# Varying a minibinder against an ArsR-family regulator

The target is an ArsR-family DNA-binding transcriptional regulator from Maricaulis.

Target sequence: MQPVAETVADIMKTLAHPKRLLALCALVDQERSVGELAAGLGVRDQAMSQQLAILRNKGLVATRRHNQTIYYSLASAEIRTLMESLYKTYCPPGDATRPA

Starting binder sequence: SKAAEQARKISVGRHIAITLKQFTRAKTKRLIASGKSKKERKELLQEEAELLAEIDLSFEMFVADVLQ

Folding the sequences together gives this model.
Amino acid sequence: MQPVAETVADIMKTLAHPKRLLALCALVDQERSVGELAAGLGVRDQAMSQQLAILRNKGLVATRRHNQTIYYSLASAEIRTLMESLYKTYCPPGDATRPA
Amino acid sequence: SKAAEQARKISVGRHIAITLKQFTRAKTKRLIASGKSKKERKELLQEEAELLAEIDLSFEMFVADVLQ
Repeated sequence: MQPVAETVADIMKTLAHPKRLLALCALVDQERSVGELAAGLGVRDQAMSQQLAILRNKGLVATRRHNQTIYYSLASAEIRTLMESLYKTYCPPGDATRPA
Repeated sequence: SKAAEQARKISVGRHIAITLKQFTRAKTKRLIASGKSKKERKELLQEEAELLAEIDLSFEMFVADVLQ
């Protein structure tokens, strides 16, 4: 059993990472595919998939498959509320139609 | 700069700590409001205090890691 303090500190480290924070920002308004997230952040699909796998393994995002496409979303209401509280200060200004 | 990036990371971590403490307090409030004995309420408040302290410790550990 992992101490609560170590688990919470790991969440802080995870979210302070710029690419992971930006990916979570993009998921606040709606679920998005790997391709959408990669295009929005200006990175290759494989690099985005690696960051999303980290987020999924830590319980921050969930997946849904529709046909051949995997869509990512925030994993829980708690994570959504946390990201909403961070949004005004730490997410790029924009709208739900990102990427630009 | 290095100092600006460290400050940004610490600011994100501080925001997370504040929010998680708010979640913790809200959860305890809901549980108590659902109808608890005097003993159960005391235990829930103690568990809350321990978790709030763990979140503060987590933030200090995070800050130390950022600043190393």

The structures and outcomes below are all computed predictions, untested by experiment.

## Along the target's N-terminal helix

The first variant makes two replacements in the binder, Ser11→Gln + Phe62→Val. Ser11 hydrogen-bonds to the target's Tyr90, while Phe62 lies across target Met12, Lys13 and Ala16. Relative to the starting design, the pair is predicted to strongly disfavor complex formation. No reliable bound structure emerges, and the two effects cannot be separated. The start remains the template, the best design so far, on which the next variant is built.

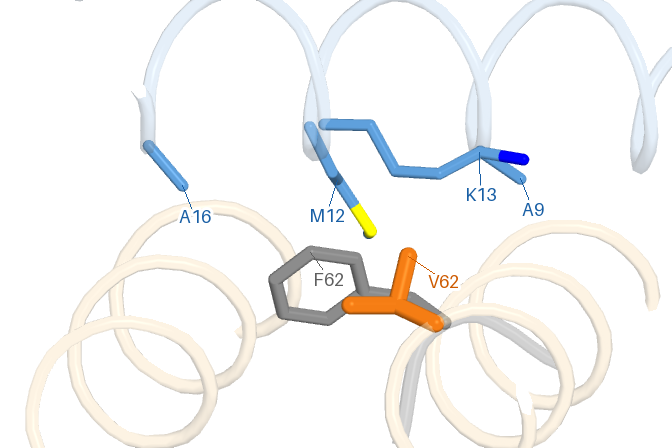
Binder Phe62→Val, with the old side chain in gray, the new one in orange, and target Ala9, Met12, Lys13 and Ala16 in blue. Only one of the repeated predictions is pictured each time, with dashes for its possible hydrogen bonds; the text counts only contacts that most of the models share.

Phe62→Ile changes only the ring that covers target Met12, Lys13 and Ala16. This binder is expected to stick to the target far worse than the template, and its placement is uncertain. Isoleucine is also hydrophobic, so the size and flat shape of phenylalanine probably matter.

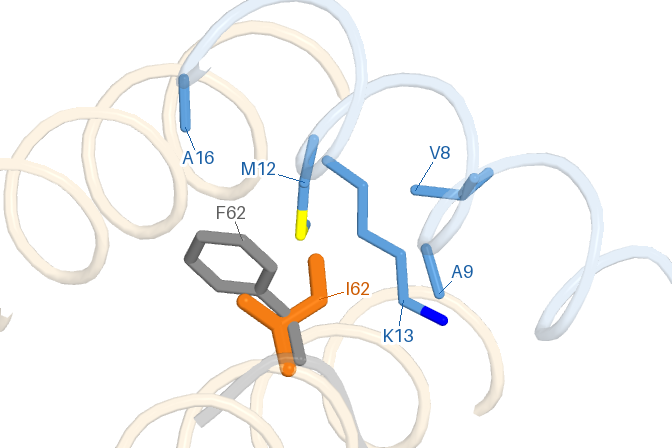
Phe62→Ile laid onto the template's pose, beside target Met12, Lys13 and Ala16.

Phe23→Gln + Glu54→Ala alters both binder helices. Phe23 rests on target Thr81 and Leu82, and Glu54 touches target Val4 while hydrogen-bonding to the backbone of Ala5. By the predictions, this variant probably binds better, and it becomes the template. Gln23 only grazes the same partners, and Ala54 keeps the Val4 contact without the hydrogen bond. The contacts do not explain the gain, although removing a charge beside a nonpolar valine may help.

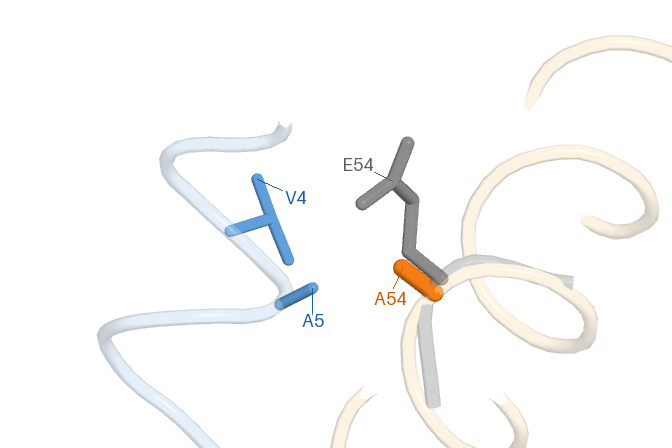
Glu54→Ala next to target Val4 and Ala5.

Phe62→Leu puts a different aliphatic side chain in place of the ring over target Met12, Lys13 and Ala16. Once it is introduced, the design is predicted to become a much weaker binder. Leu62 keeps only Lys13. In addition, binder Ala54 loses target Val4, and binder Leu57 and Ser58 lose target Ala5, suggesting that the ring helps seat this whole stretch of the binder's second helix.

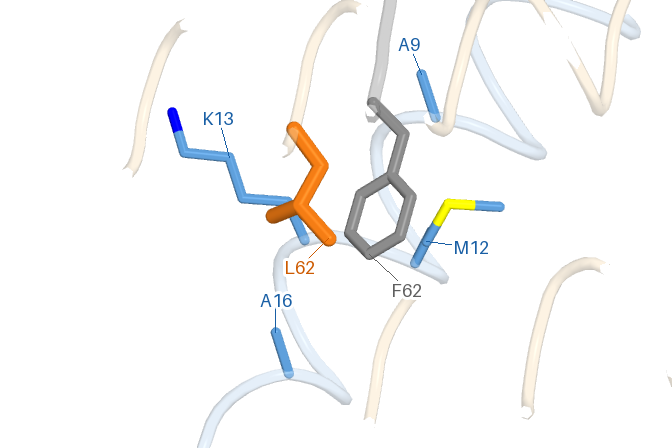
Phe62→Leu among target Ala9, Met12, Lys13 and Ala16.

Ala54→Gly + Phe59→Trp + Phe62→Leu combines that leucine with replacements at Ala54, which touches target Val4, and Phe59, which touches target Met12. Benchmarked against the template, the variant ranks far lower for predicted binding and has no well-defined complex. Leu62 could account for this by itself, so little can be concluded about its companions.

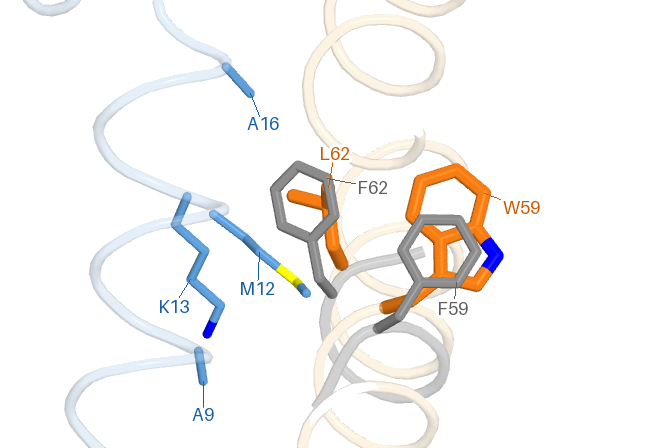
Phe62→Leu and Phe59→Trp near target Met12, Lys13 and Ala16.

## Around target Ala16 and Tyr90

In Ser11→Ile + Gly13→Tyr + Ala54→Leu, three small residues grow. Ser11 hydrogen-bonds to target Tyr90, Gly13 just brushes target Met12, and Ala54 meets target Val4. Relative to the template, the combination seems to strongly disfavor the modelled complex, leaving no dependable binding mode. Losing the serine hydroxyl and crowding the interface are both plausible causes.

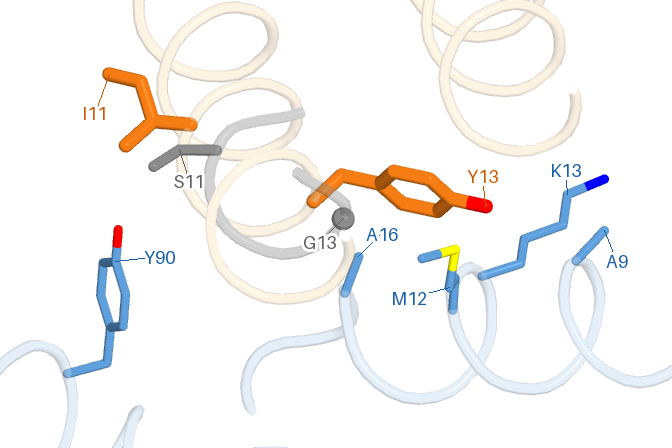
Gly13→Tyr and Ser11→Ile with target Met12, Ala16 and Tyr90.

Arg8→Trp replaces a residue that hydrogen-bonds to the backbone of target Ala16. The binder bearing it is predicted to stick far better than the template, and Trp8 is carried forward. The new ring lies against target Ala16, His17, Pro18 and Leu21, where a short loop leads into a helix, and binder Thr19 also settles against target Ser85. Covering this largely nonpolar patch is probably worth more than a hydrogen bond from a flexible arginine.

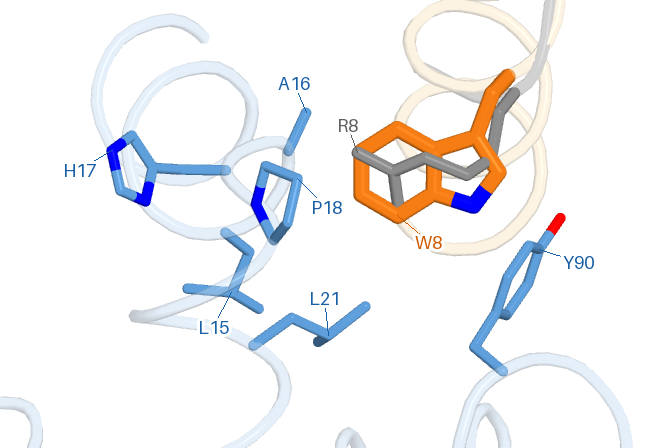
Arg8→Trp beside target Ala16, His17, Pro18 and Leu21.

Phe62→Ile returns on the Trp8 template, where the phenylalanine still spans target Met12, Lys13 and Ala16. The computed result is that it probably binds far worse. Ile62 touches target Ala9, Met12 and Lys13 but misses Ala16. Binder Ser58 gains target Met12, yet other contacts disappear, including a hydrogen bond from binder His15 to target Ser85. Trp8 apparently cannot compensate for the altered fit.

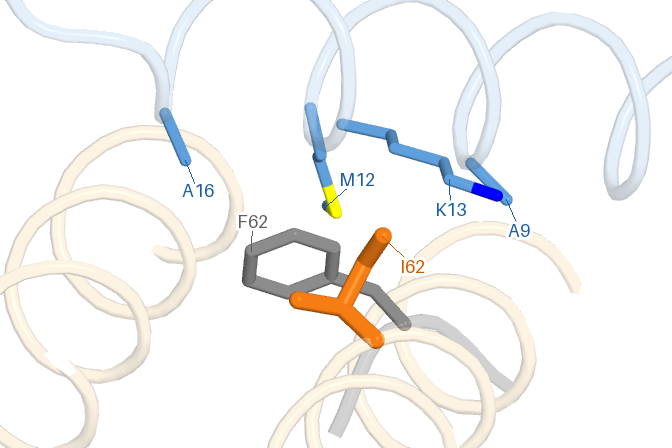
Phe62→Ile with target Ala9, Met12, Lys13 and Ala16.

Lys9→Ile + Ser11→Tyr + Phe59→Tyr changes residues that meet target Ala16, Tyr90 and Met12, respectively. With these in place, the design is expected to become a far weaker binder than the template, and it finds no clear position on the target. Tyrosine may be too long to reproduce the serine's hydrogen bonding, but any of the three could contribute.

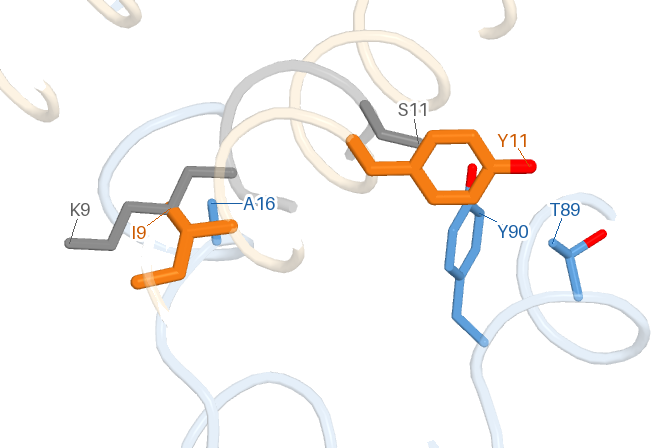
Ser11→Tyr and Lys9→Ile near target Ala16, Thr89 and Tyr90.

## From target Val8 across to the Ser85 helix

Leu20→Arg affects a side chain that makes only glancing contact with target Val8. Against the template, it ranks far lower for predicted binding, with no trustworthy bound arrangement. The likely problem is a charge placed in nonpolar surroundings, which can be costly even where the original residue hardly reaches the target.

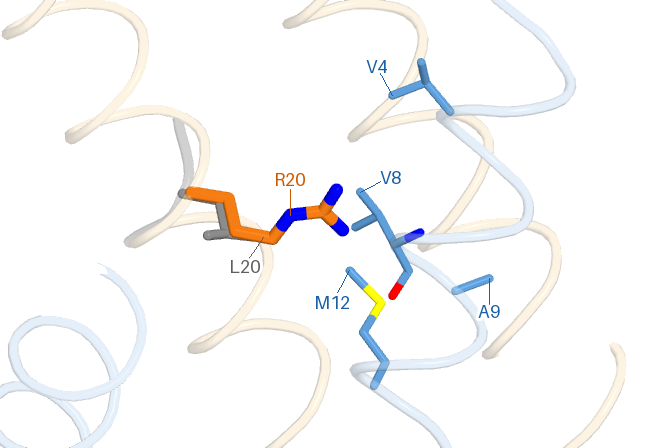
Leu20→Arg laid onto the template's pose, near target Val4, Val8 and Met12.

Next comes Gly13→Trp + His15→Asn + Met61→Ser. Gly13 is close to target Met12, and Met61 lies on target Ala5 and Glu6. His15 hydrogen-bonds to target Ser85 and nestles against Leu86 and Tyr90. Relative to the template, the set is predicted to strongly disfavor complex formation, and no convincing structure results. Added bulk at position 13 or shorter reach at the other two could be responsible.

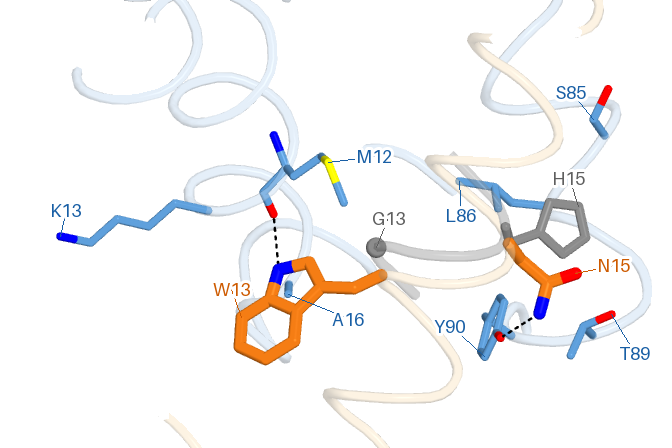
His15→Asn and Gly13→Trp with target Met12, Ser85, Leu86 and Tyr90.

Gln23→Met + Glu40→Ser + Asp65→Trp involves widely separated sites. In the template, Gln23 touches target Thr81, Glu40 sits in a binder loop without lasting target contact, and Asp65 forms a salt bridge with target Lys13. This binder is predicted to stick better, and it becomes the template. Met23 reaches target Glu78 as well as Thr81, and Trp65 lies against Lys13, although binder Ser58 loses its hydrogen bond to the backbone of target Ala5. Packing against the carbon portions of charged side chains may explain the gain, but no replacement can be credited individually.

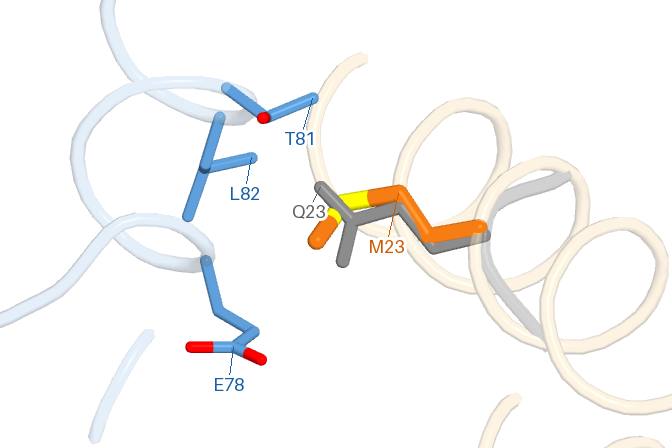
Gln23→Met beside target Glu78, Thr81 and Leu82.

## The Ala16 loop and the turns before it

Lys9→Trp replaces the neighbor of Trp8, a lysine resting on target Ala16. According to the prediction, it probably binds worse than the template. Trp9 takes up target Ala16, His17, Pro18 and Leu21, while Trp8 loses Ala16, His17 and Pro18. The two rings appear to compete for one patch.

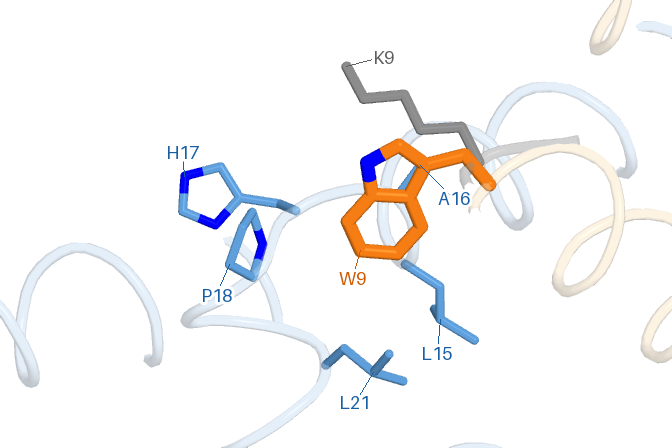
Lys9→Trp with target Ala16, His17, Pro18 and Leu21.

Lys9→Thr + Met61→Gly + Phe62→His changes that same lysine, the methionine on target Ala5 and Glu6, and the ring on target Met12, Lys13 and Ala16. The design is modelled as becoming a much weaker binder than the template. Thr9 retains Ala16, but Gly61 has no stable contact and His62 keeps only Met12. Binder Ala54 and Leu57 also lose their partners, though Leu20 gains target Val8. Reduced nonpolar surface along the second helix is a likely cause.

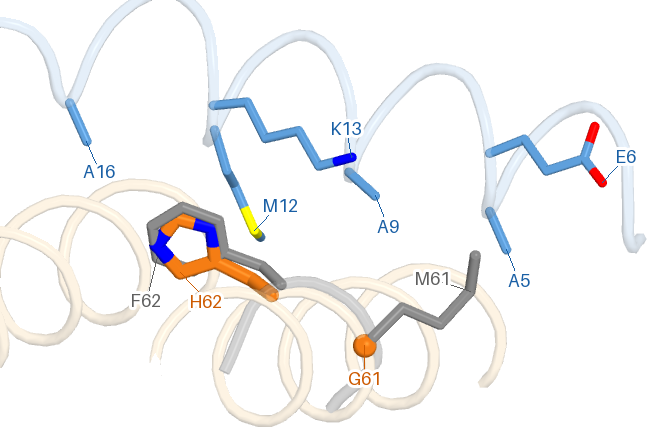
Phe62→His and Met61→Gly near target Ala5, Glu6, Met12 and Lys13.

Lys9→Arg + Gly13→Asn + Phe62→Asn revisits the lysine on target Ala16, the glycine near target Met12 and the phenylalanine that touches both. Benchmarked against the template, it ranks lower for predicted binding. Arg9 and Asn62 hydrogen-bond to the target backbone at Ala16 and Ala9, respectively, and Asn13 touches Met12, which binder Phe59 loses. The new bonds may partly offset the missing ring, since the drop is milder than in the other variants at position 62.

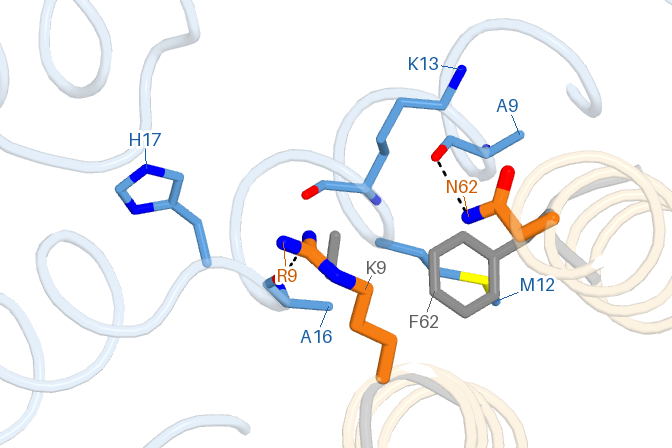
Phe62→Asn and Lys9→Arg with target Ala9, Met12 and Ala16.

## On either side of target Met12

Phe59→Leu exchanges a ring that leans on target Met12. Relative to the template, it seems to leave predicted complex formation about the same, so Phe59 stays. Leu59 maintains the Met12 contact, suggesting that this position does not need to be aromatic.

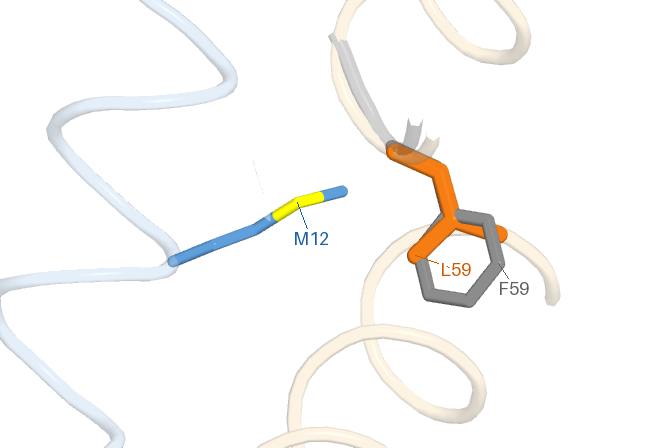
Phe59→Leu next to target Met12.

Val12→Tyr + Trp65→Glu replaces the valine touching target Ala16 and Tyr90 and the tryptophan on target Lys13. The resulting binder is expected to stick far worse than the template, and its bound position is unresolved. Earlier templates accommodate an acidic residue at 65, which makes crowding by Tyr12 the likelier cause, though it is not tested alone.

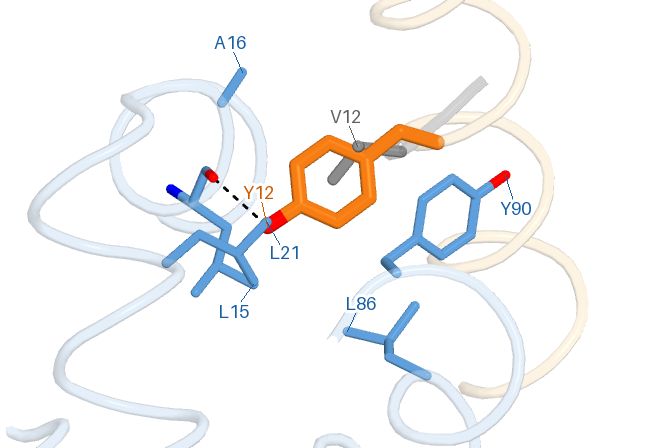
Val12→Tyr among target Leu15, Ala16, Leu21, Leu86 and Tyr90.

Ser58→Gly removes a small side chain set against target Ala5, Val8 and Ala9. As modelled, it probably binds about as well as the template, which keeps Ser58. Gly58 only skims the target, but binder Leu20 and Ile55 gain contact with target Val8, and Phe62 with target Ala9. These neighbors may make up the difference.

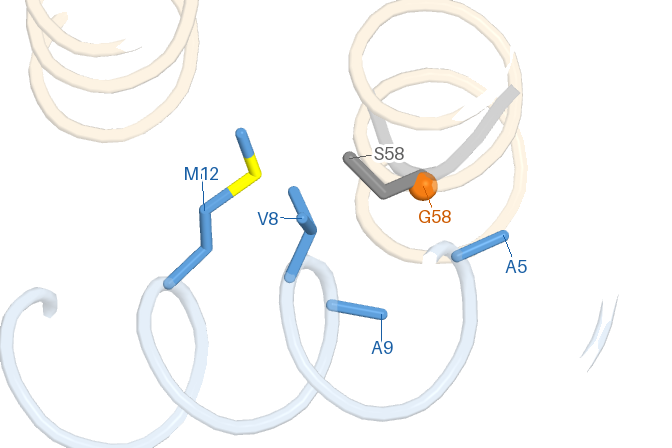
Ser58→Gly facing target Ala5, Val8, Ala9 and Met12.

Trp8→Tyr + Ser58→Trp changes that serine together with the ring covering target Ala16, His17, Pro18 and Leu21. Once both are introduced, the design is predicted to become a far weaker binder than the template, with no credible complex. Tryptophan probably cannot fit so close to the target helix at position 58, although the smaller ring at 8 may also cost something.

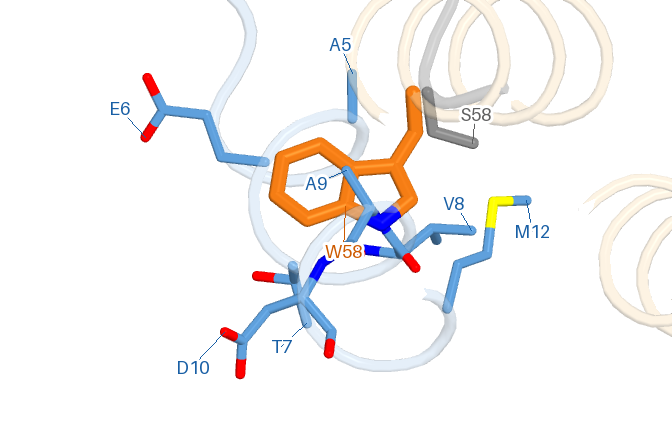
Ser58→Trp laid onto the template's pose, by target Ala5, Val8, Ala9 and Met12.

## The whole interface

The best design overall carries Arg8→Trp + Phe23→Met + Glu40→Ser + Glu54→Ala + Asp65→Trp. It ranks far above the start for predicted binding, and its interface is modelled with confidence.

Final binder sequence: SKAAEQAWKISVGRHIAITLKQMTRAKTKRLIASGKSKKSRKELLQEEAELLAAIDLSFEMFVAWVLQ

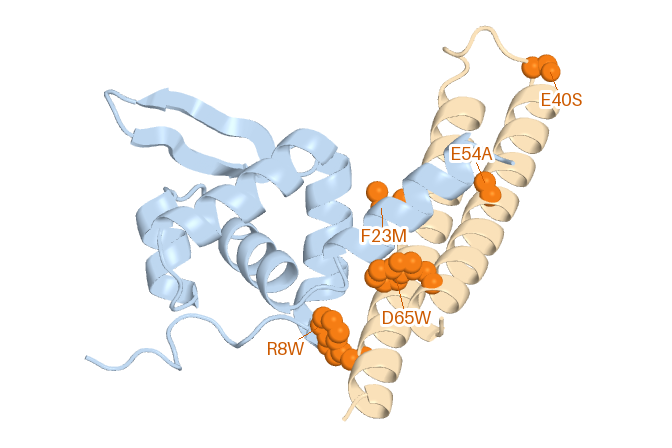
The final complex, with the target in pale blue, the binder in pale orange and the side chains that differ from the start as orange spheres.

The predictions favor a binder with two aromatic anchors: tryptophan at 8 over the target's Ala16, His17, Pro18 and Leu21, and phenylalanine at 62 across its Met12, Lys13 and Ala16. Single replacements support both. Along the binder's first helix, Ser11, His15 and Thr19 supply hydrogen bonds to target Tyr90 and Ser85, while Val12 and Ile16 provide nonpolar packing, though none of these is varied alone.

Toward the edges, the predictions favor binder Met23, Ala54 and Trp65, with the caveat that each arrives alongside other replacements. Position 59 accepts phenylalanine or leucine, and position 58 suits a small residue, either serine or glycine.

The predictions argue most directly against an aliphatic substitute for binder Phe62, arginine at 20, and a second tryptophan at 9. With less certainty, because the evidence comes from combinations, they also disfavor bulky side chains at binder positions 11, 12, 13 and 58.